The target is a cyanobacterial phycobilisome protein, or possibly one domain of it: MQTDFEDFFHRSEHHYLQKSEILLFRQHIGILRQRLATYEALRNKEIEIFQAVANQLEVECTTESTQQLGKALKHWICVMRYCAMAMLLNNPEFLQHRLLEWLTDIVTAHQMQTLEQKLYEILNDQLTQMLPPRQNELIKPFLQQAQQTLLSDTSKAEVLT

The starting design is a minibinder of 91 residues: KKIDIYYDENGNIIISLGGKRLSKKKREEARRRYQEKRKKKSGSEEELKELDDEFDELLESGGSFEELLAVLLKRIKILIKEYGIDTRKLF

Modelled complex:
Amino acid sequence: MQTDFEDFFHRSEHHYLQKSEILLFRQHIGILRQRLATYEALRNKEIEIFQAVANQLEVECTTESTQQLGKALKHWICVMRYCAMAMLLNNPEFLQHRLLEWLTDIVTAHQMQTLEQKLYEILNDQLTQMLPPRQNELIKPFLQQAQQTLLSDTSKAEVLT
Amino acid sequence: KKIDIYYDENGNIIISLGGKRLSKKKREEARRRYQEKRKKKSGSEEELKELDDEFDELLESGGSFEELLAVLLKRIKILIKEYGIDTRKLF
Repeated sequence: MQTDFEDFFHRSEHHYLQKSEILLFRQHIGILRQRLATYEALRNKEIEIFQAVANQLEVECTTESTQQLGKALKHWICVMRYCAMAMLLNNPEFLQHRLLEWLTDIVTAHQMQTLEQKLYEILNDQLTQMLPPRQNELIKPFLQQAQQTLLSDTSKAEVLT
Repeated sequence: KKIDIYYDENGNIIISLGGKRLSKKKREEARRRYQEKRKKKSGSEEELKELDDEFDELLESGGSFEELLAVLLKRIKILIKEYGIDTRKLF
């Protein structure tokens, strides 16, 4: 968020802004308003979104216990809240710091990674259905960052080669 | 298996794992208290609307970049603080 606008502050100190620079400034303000709207939508629809994810997990993940499904859902509700805040602030480093801090405080449960990967896929599908395309464009990169940080298993990927 | 997701009276996420639901009385009380917090939110929603109106007025009157950004930052602060996103509680 602040990085985008800092560039405009620095440029305006050296010369008068041209028409193209003024239009880019307007685009950044419009994007910030869209991030605010997306944050509100995610907050307001949180229960609806995750209930739909839970319903689909019950259908697709029959070998896992209900307790495992509940833990995965609680985990990804928290992850979504961090992603929404990072998206609002346009700050992927904020997200990365929180995800790494969380991993440092909690031993990664290897047994849950397959279930949570399925949950992540279902979550993306539900977001596509429940949010406008523009709001998906804003939130999904942060969800992808979270998935890559939390669920990437480089040791298994290397073994498969 | 039947998973139900809802907010308790404090706004905390509850995931009910079949047959372990709150009693009817506790669920009704939690919904009533959550609706009361939404009424406070509506008072804050009025403040958020006032900020949106201020933004639109600034835009129409040619408000500076700093003025427009300050209004949006006030809105962001309210959304973060009012809805209780506590990064420590999300762990």

The site spans several target helices. The binder's N-terminal loop and two strands lie against target residues including Ile47, Phe50, Leu73 and Ile77. Its second and third helices cover a hydrophobic stretch that includes target Phe5, Phe9, Ile29 and Leu36, bordered by Arg33, Glu40 and Arg43, while its tail reaches target Tyr82. All structures and outcomes here are computational predictions, and none comes from an assay. Each variant carries substitutions in the binder and is compared with the baseline, the best design up to that point.

The p.Ile13Leu/p.Leu68Val form is predicted to grip the target about as tightly as the starting design. On the second strand, leucine keeps isoleucine's contact with target Ile77, as suits a hydrophobic side chain of equal size. In the third helix, Val68 meets target Ile29, whereas Leu68 only grazes target Phe25. Neither substitution is retained.

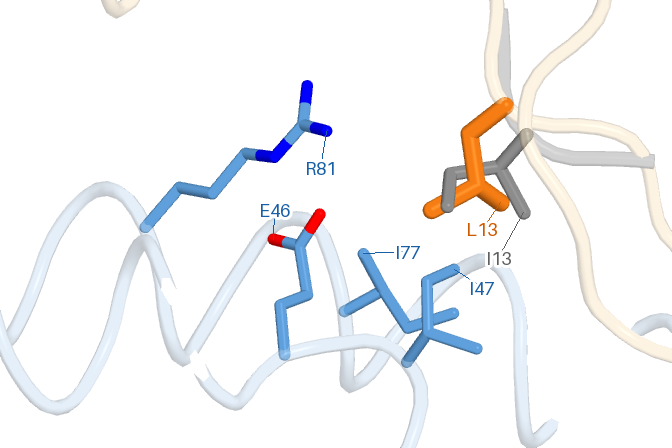
The p.Ile13Leu substitution near target Ile47 and Ile77, with the old side chain gray, the new one orange and target residues blue. Here and below, any dashes link polar atoms that lie close in one sampled model; only those that persist from model to model count as bonds in the text.

Judged against the baseline, the modelled hold of p.Leu69Ile is neither firmer nor looser. This third-helix position still rests on target Phe5 and Phe9 and adds Phe25, while small contacts lapse elsewhere. The aromatic patch appears to accept either branching pattern, and Leu69 stays.

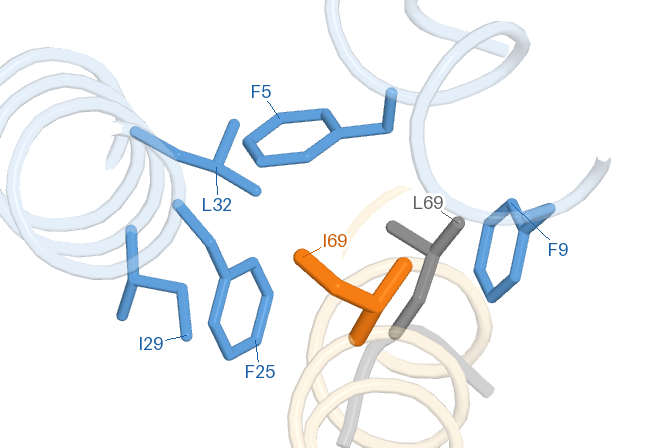
The p.Leu69Ile substitution with target Phe5, Phe9 and Phe25.

The predicted interface of p.Asp52Gln/p.Phe65Ile/p.Leu69Lys is likely equal to that of the baseline, which stands. Gln52, in the second helix, brushes target Arg33, where aspartate has no stable partner. The pose shifts: of the target's phenylalanines, Ile65 keeps only Phe25 and Lys69 only Phe9, and both lose Phe5. Such tolerance suggests that this end of the third helix contributes modestly.

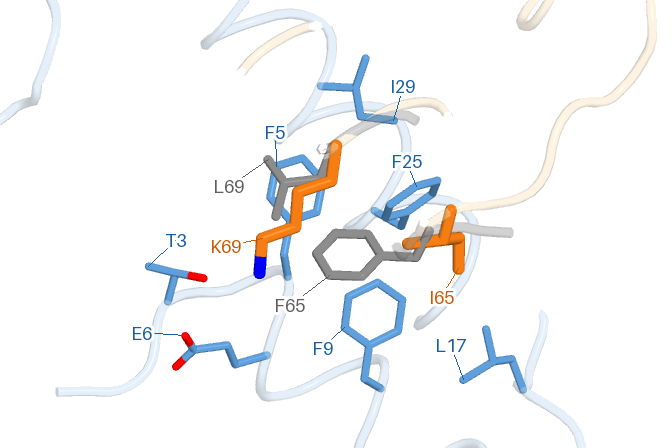
The p.Phe65Ile/p.Leu69Lys substitutions with target Phe5, Phe9 and Phe25.

With p.Ile80Leu, the computed performance is on a par with the baseline. This third-helix residue trades glancing contacts with target Leu88 and Leu89 for packing against target Met85, but the binder's tail loses contacts. Gain and loss may cancel, and isoleucine is kept.

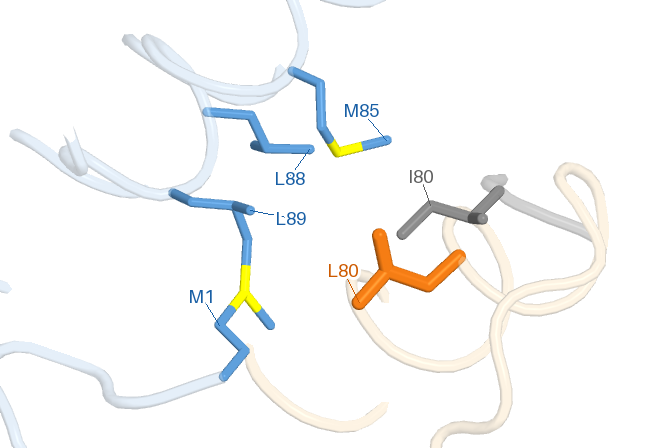
The p.Ile80Leu substitution with target Met85, Leu88 and Leu89.

Upon p.Leu79Asn, the complex is expected to form about as readily. Leu79, also in the third helix, lies against target Tyr39 and Glu40. Asparagine keeps Tyr39 and hydrogen-bonds to target Arg43, plausibly compensating for lost nonpolar surface at this partly polar spot. The baseline is unchanged.

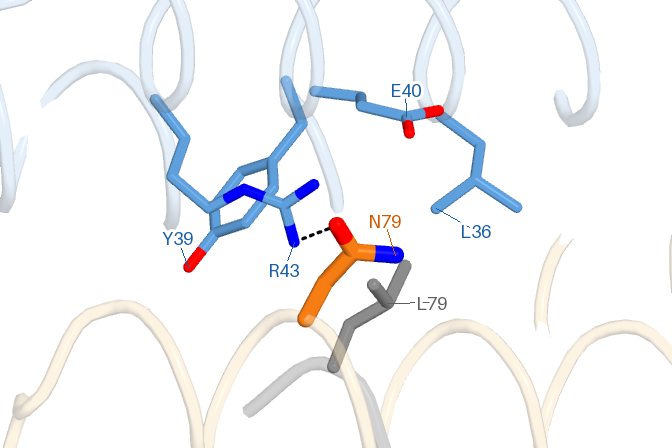
The p.Leu79Asn substitution with target Tyr39, Glu40 and Arg43.

Following p.Tyr6Asp/p.Asp56Ser, the modelled complex is less stable, and the pair is discarded. No reliable pose emerges. In the baseline, Tyr6 on the first strand merely skims target Ile47, while Asp56 in the second helix forms a salt bridge with target Arg33. Losing that charge pair is a plausible cause, but a new charge on the strand could also contribute.

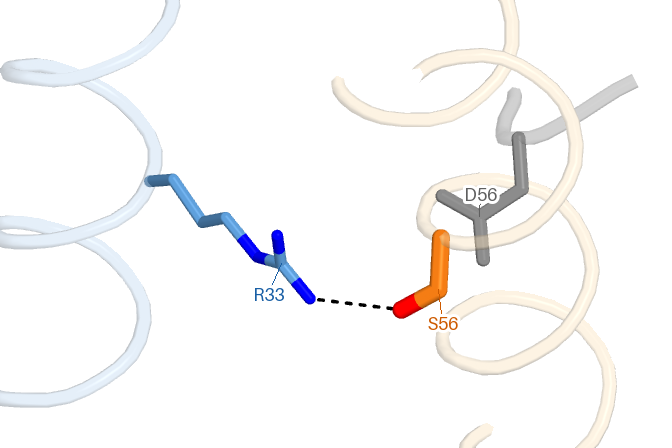
The p.Asp56Ser substitution with target Arg33.

The p.Ile13Lys form is predicted to grip less tightly and is set aside. The binder can no longer be placed with confidence. Isoleucine and leucine both contact target Ile77 from this position, so the likely difficulty is a charge on a nonpolar surface, with target Arg81 nearby.

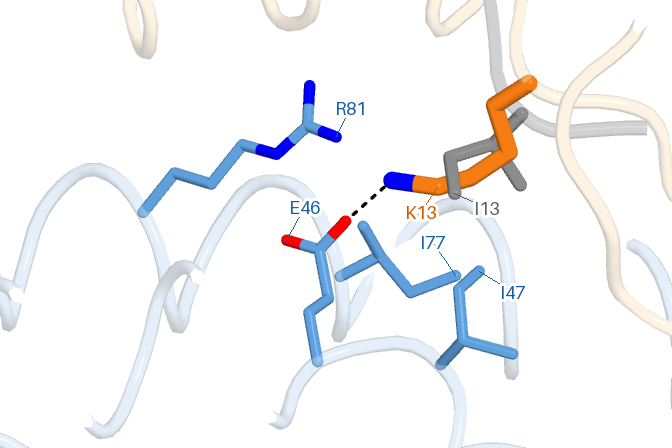
The p.Ile13Lys substitution with target Glu46, Ile47, Ile77 and Arg81.

The modelled hold of p.Ile15Val/p.Tyr83Trp is firmer, and this variant becomes the baseline. At the end of the third helix, Tyr83 contacts only target Arg43. Tryptophan fits among target Tyr39, Leu42, Arg43, Glu46, Arg81 and Ala84 and hydrogen-bonds to Glu46, a good match for a broad ring bearing an NH donor. On the second strand, Val15 keeps target Lys74 but gives up Gly70 and Leu73, while binder Ile13 gains target Glu46 and Ile47. The contacts point toward tryptophan, although neither substitution is tested alone.

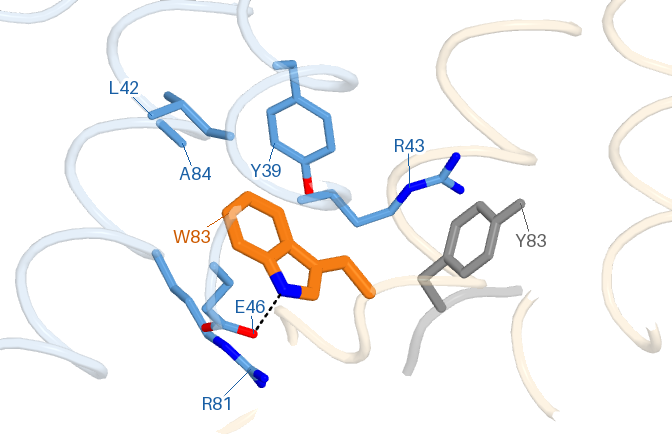
The p.Tyr83Trp substitution among target Tyr39, Leu42, Arg43, Glu46, Arg81 and Ala84.

For p.Arg21Tyr/p.Lys41Arg, the predicted interface is probably equivalent to the new baseline. Loop residue Arg21 barely reaches target Gln51 and Asn55, and Lys41 in the first helix sits near the like charge of target Arg43. Neither replacement makes a lasting contact, suggesting that both positions are peripheral, and neither is adopted.

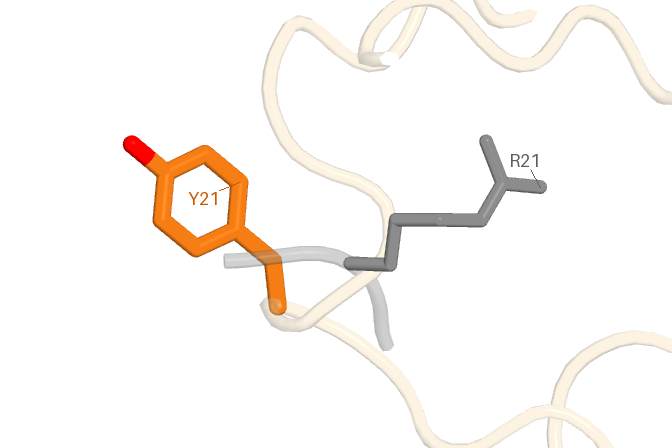
The p.Arg21Tyr substitution, with the old binder laid onto the new pose and no target residue close enough to draw.

With p.Asp4Gln/p.Arg75Tyr, the computed performance is worse, so the baseline stands. Position 4, on the first strand, grazes target Gln51 either way. In the third helix, Arg75 pairs with target Glu40, whereas tyrosine lies against target Ile29 and Arg33 in a shifted pose. Binder Glu45 loses its salt bridge to target Arg43, and binder Asp56 switches from target Arg33 to Arg26. These charge pairs may therefore help to hold the helices in register.

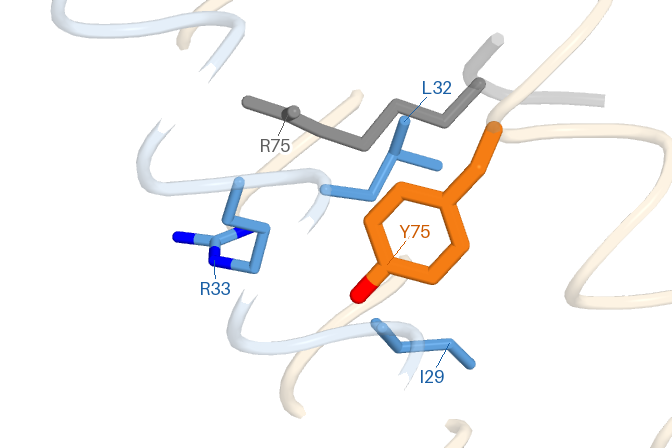
The p.Arg75Tyr substitution with target Ile29, Leu32 and Arg33, the old binder laid onto the new pose.

Upon p.Tyr34Ala, the complex is expected to form as readily as before. Neither side chain at this first-helix position engages the target steadily, so the ring seems dispensable for the interface. New contacts from binder Lys1 bring no evident benefit, and Tyr34 remains.

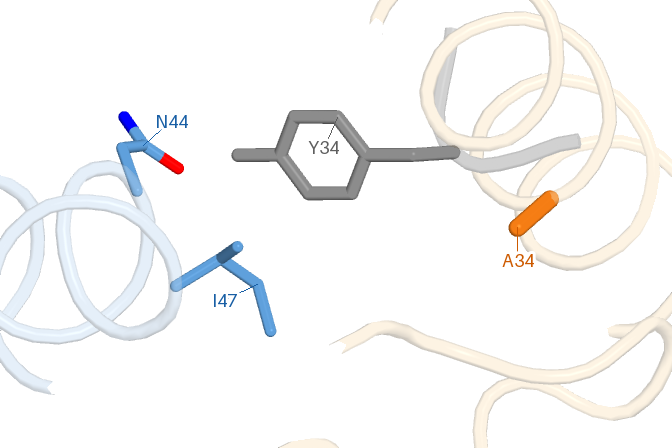
The p.Tyr34Ala substitution with target Asn44 and Ile47.

Following p.Lys1Arg/p.Ile85Met/p.Thr87Pro, the modelled complex is more stable, and all three are carried forward. Lys1 only skims target Asn55 and Glu58, whereas arginine hydrogen-bonds to the target backbone at Cys61 and Glu64 and contacts target Leu69. In the tail, Met85 gives up isoleucine's contacts with target Tyr82 and Met85. Pro87, however, nestles against target Cys78, Arg81 and Tyr82, where threonine just brushes Tyr82, and binder Asp86 and Arg88 gain hydrogen bonds to that tyrosine. Proline may stiffen the tail in a useful shape, but the credit cannot be apportioned.

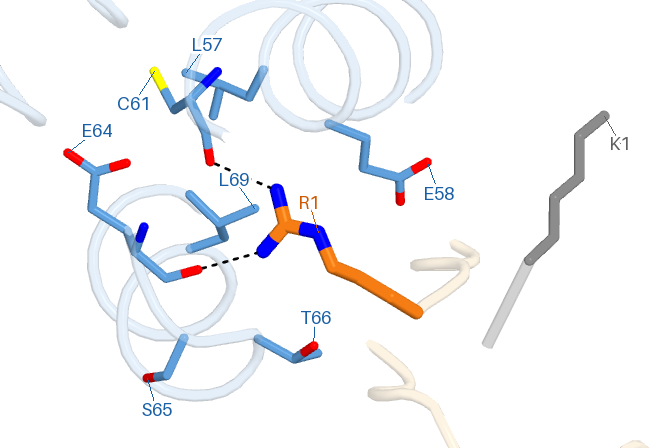
The p.Lys1Arg substitution with target Cys61, Glu64 and Leu69, the old binder laid onto the new pose.

The p.Ile5Ser/p.Leu90Glu form is predicted to grip far less tightly and is rejected. It yields no dependable pose. In the baseline, Ile5 on the first strand contacts target Phe50 and forms a backbone hydrogen bond with target Gln51, while Leu90 in the tail rests on target Arg81. Both substitutions remove hydrophobic surface, and either could be responsible. Any attraction between glutamate and Arg81 is evidently insufficient to rescue the pair.

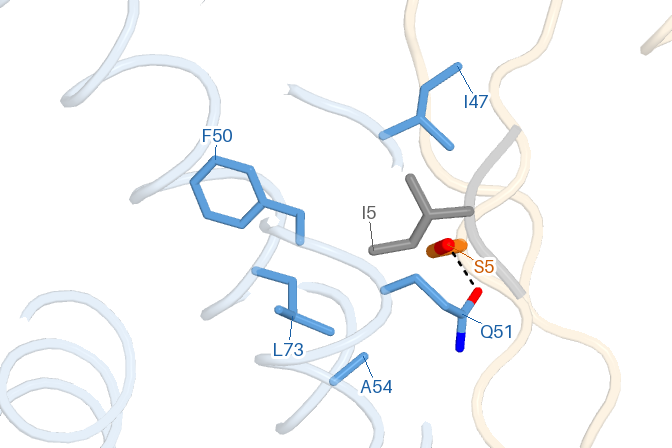
The p.Ile5Ser substitution with target Ile47, Phe50, Gln51 and Leu73.

Judged against the baseline, p.Asp52Lys has a firmer modelled hold and takes its place. By this stage Asp52 forms a salt bridge with target Arg33, yet lysine has no steady target contact, so the local contacts do not explain the gain. Farther away, the backbone of binder Gly84 acquires a hydrogen bond to target Tyr39, which may reflect a slightly different seating.

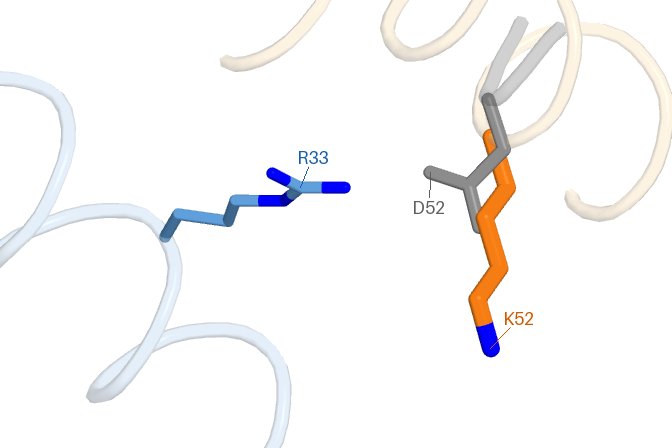
The p.Asp52Lys substitution with target Arg33.

The predicted interface of p.Phe55Tyr is likely a match for the baseline, and phenylalanine stays. The second-helix ring keeps target Arg33 but loses target Ile29, while binder Lys52 gains a salt bridge with target Glu40. The added hydroxyl seems tolerable at this partly charged edge.

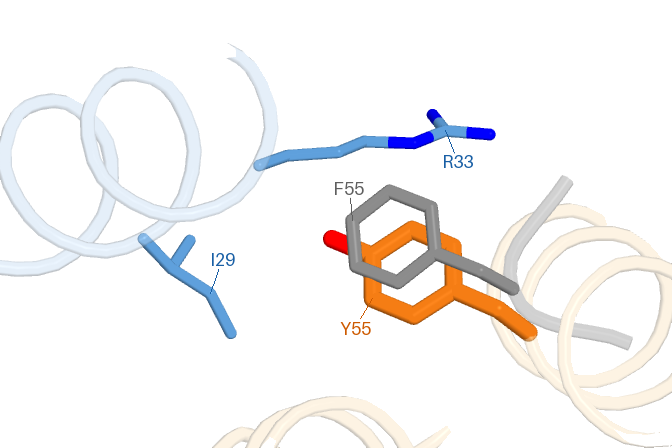
The p.Phe55Tyr substitution with target Ile29 and Arg33.

With p.Phe91Asn, the computed performance is worse, and the substitution is dropped. The terminal phenylalanine covers target Lys74, Ile77 and Cys78, whereas the small, polar asparagine finds no stable partner. The hydrogen bonds from binder Gly84 to target Tyr39 and from binder Asp86 to target Tyr82 also disappear, suggesting that the ring anchors the tail.

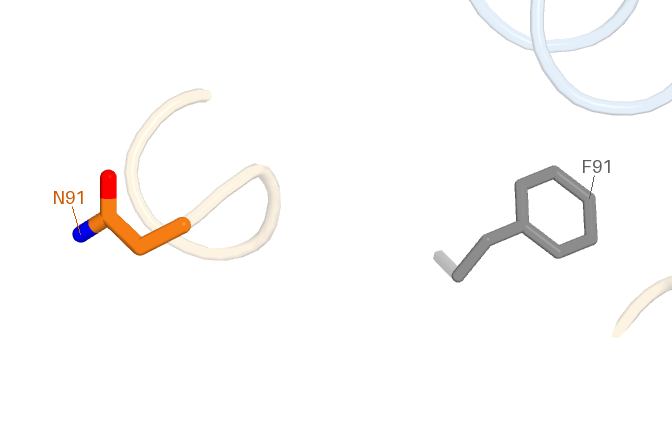
The p.Phe91Asn substitution, with the old binder laid onto the new pose and no target residue near enough to show.

Upon p.Val15Asp/p.Leu68His/p.Leu73Ile, the complex is expected to form far less readily, leaving the baseline in place. No credible pose is found. Val15 rests on target Lys74, while in the third helix Leu68 grazes target Ile29 and Leu73 contacts target Phe5. Aspartate may be costly to bury and suits a strand poorly, but the other two substitutions could also disturb the helix.

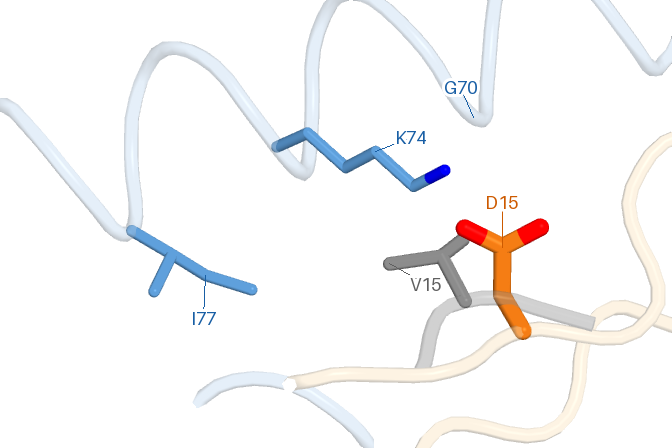
The p.Val15Asp substitution with target Gly70, Lys74 and Ile77.

The best design overall carries p.Lys1Arg/p.Ile15Val/p.Asp52Lys/p.Tyr83Trp/p.Ile85Met/p.Thr87Pro. It is predicted to bind far better than the starting design, with a confidently modelled interface: RKIDIYYDENGNIIVSLGGKRLSKKKREEARRRYQEKRKKKSGSEEELKELKDEFDELLESGGSFEELLAVLLKRIKILIKEWGMDPRKLF

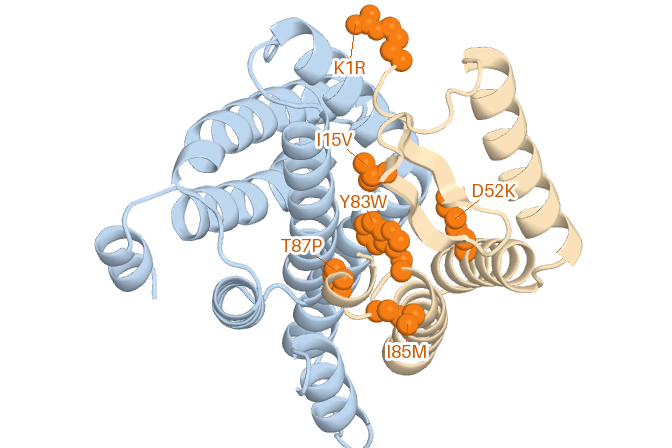
The whole final complex, with the target pale blue, the binder pale orange and side chains that differ from the start as orange spheres.

For this target, the predictions favor hydrophobic side chains at binder positions 3, 5, 13 and 15, facing the surface around target Phe50, Leu73 and Ile77. They favor tryptophan at 83, in the pocket beside target Glu46, and a tail in which Pro87, Leu90 and aromatic Phe91 cover target Lys74 to Tyr82. Nonpolar residues at binder positions 72, 76 and 80 support the third helix's contact, while 65, 69 and 79 allow some latitude. The favored models pair binder Asp56 with target Arg33 and binder Arg75 with target Glu40, yet prefer lysine to aspartate at 52, so not every salt bridge is worth keeping. The clearest changes to avoid are lysine at 13 and asparagine at 91. Polar or charged residues at 5, 15 and 90, and loss of the charges at 56 and 75, are also suspect, although each is seen only alongside other substitutions.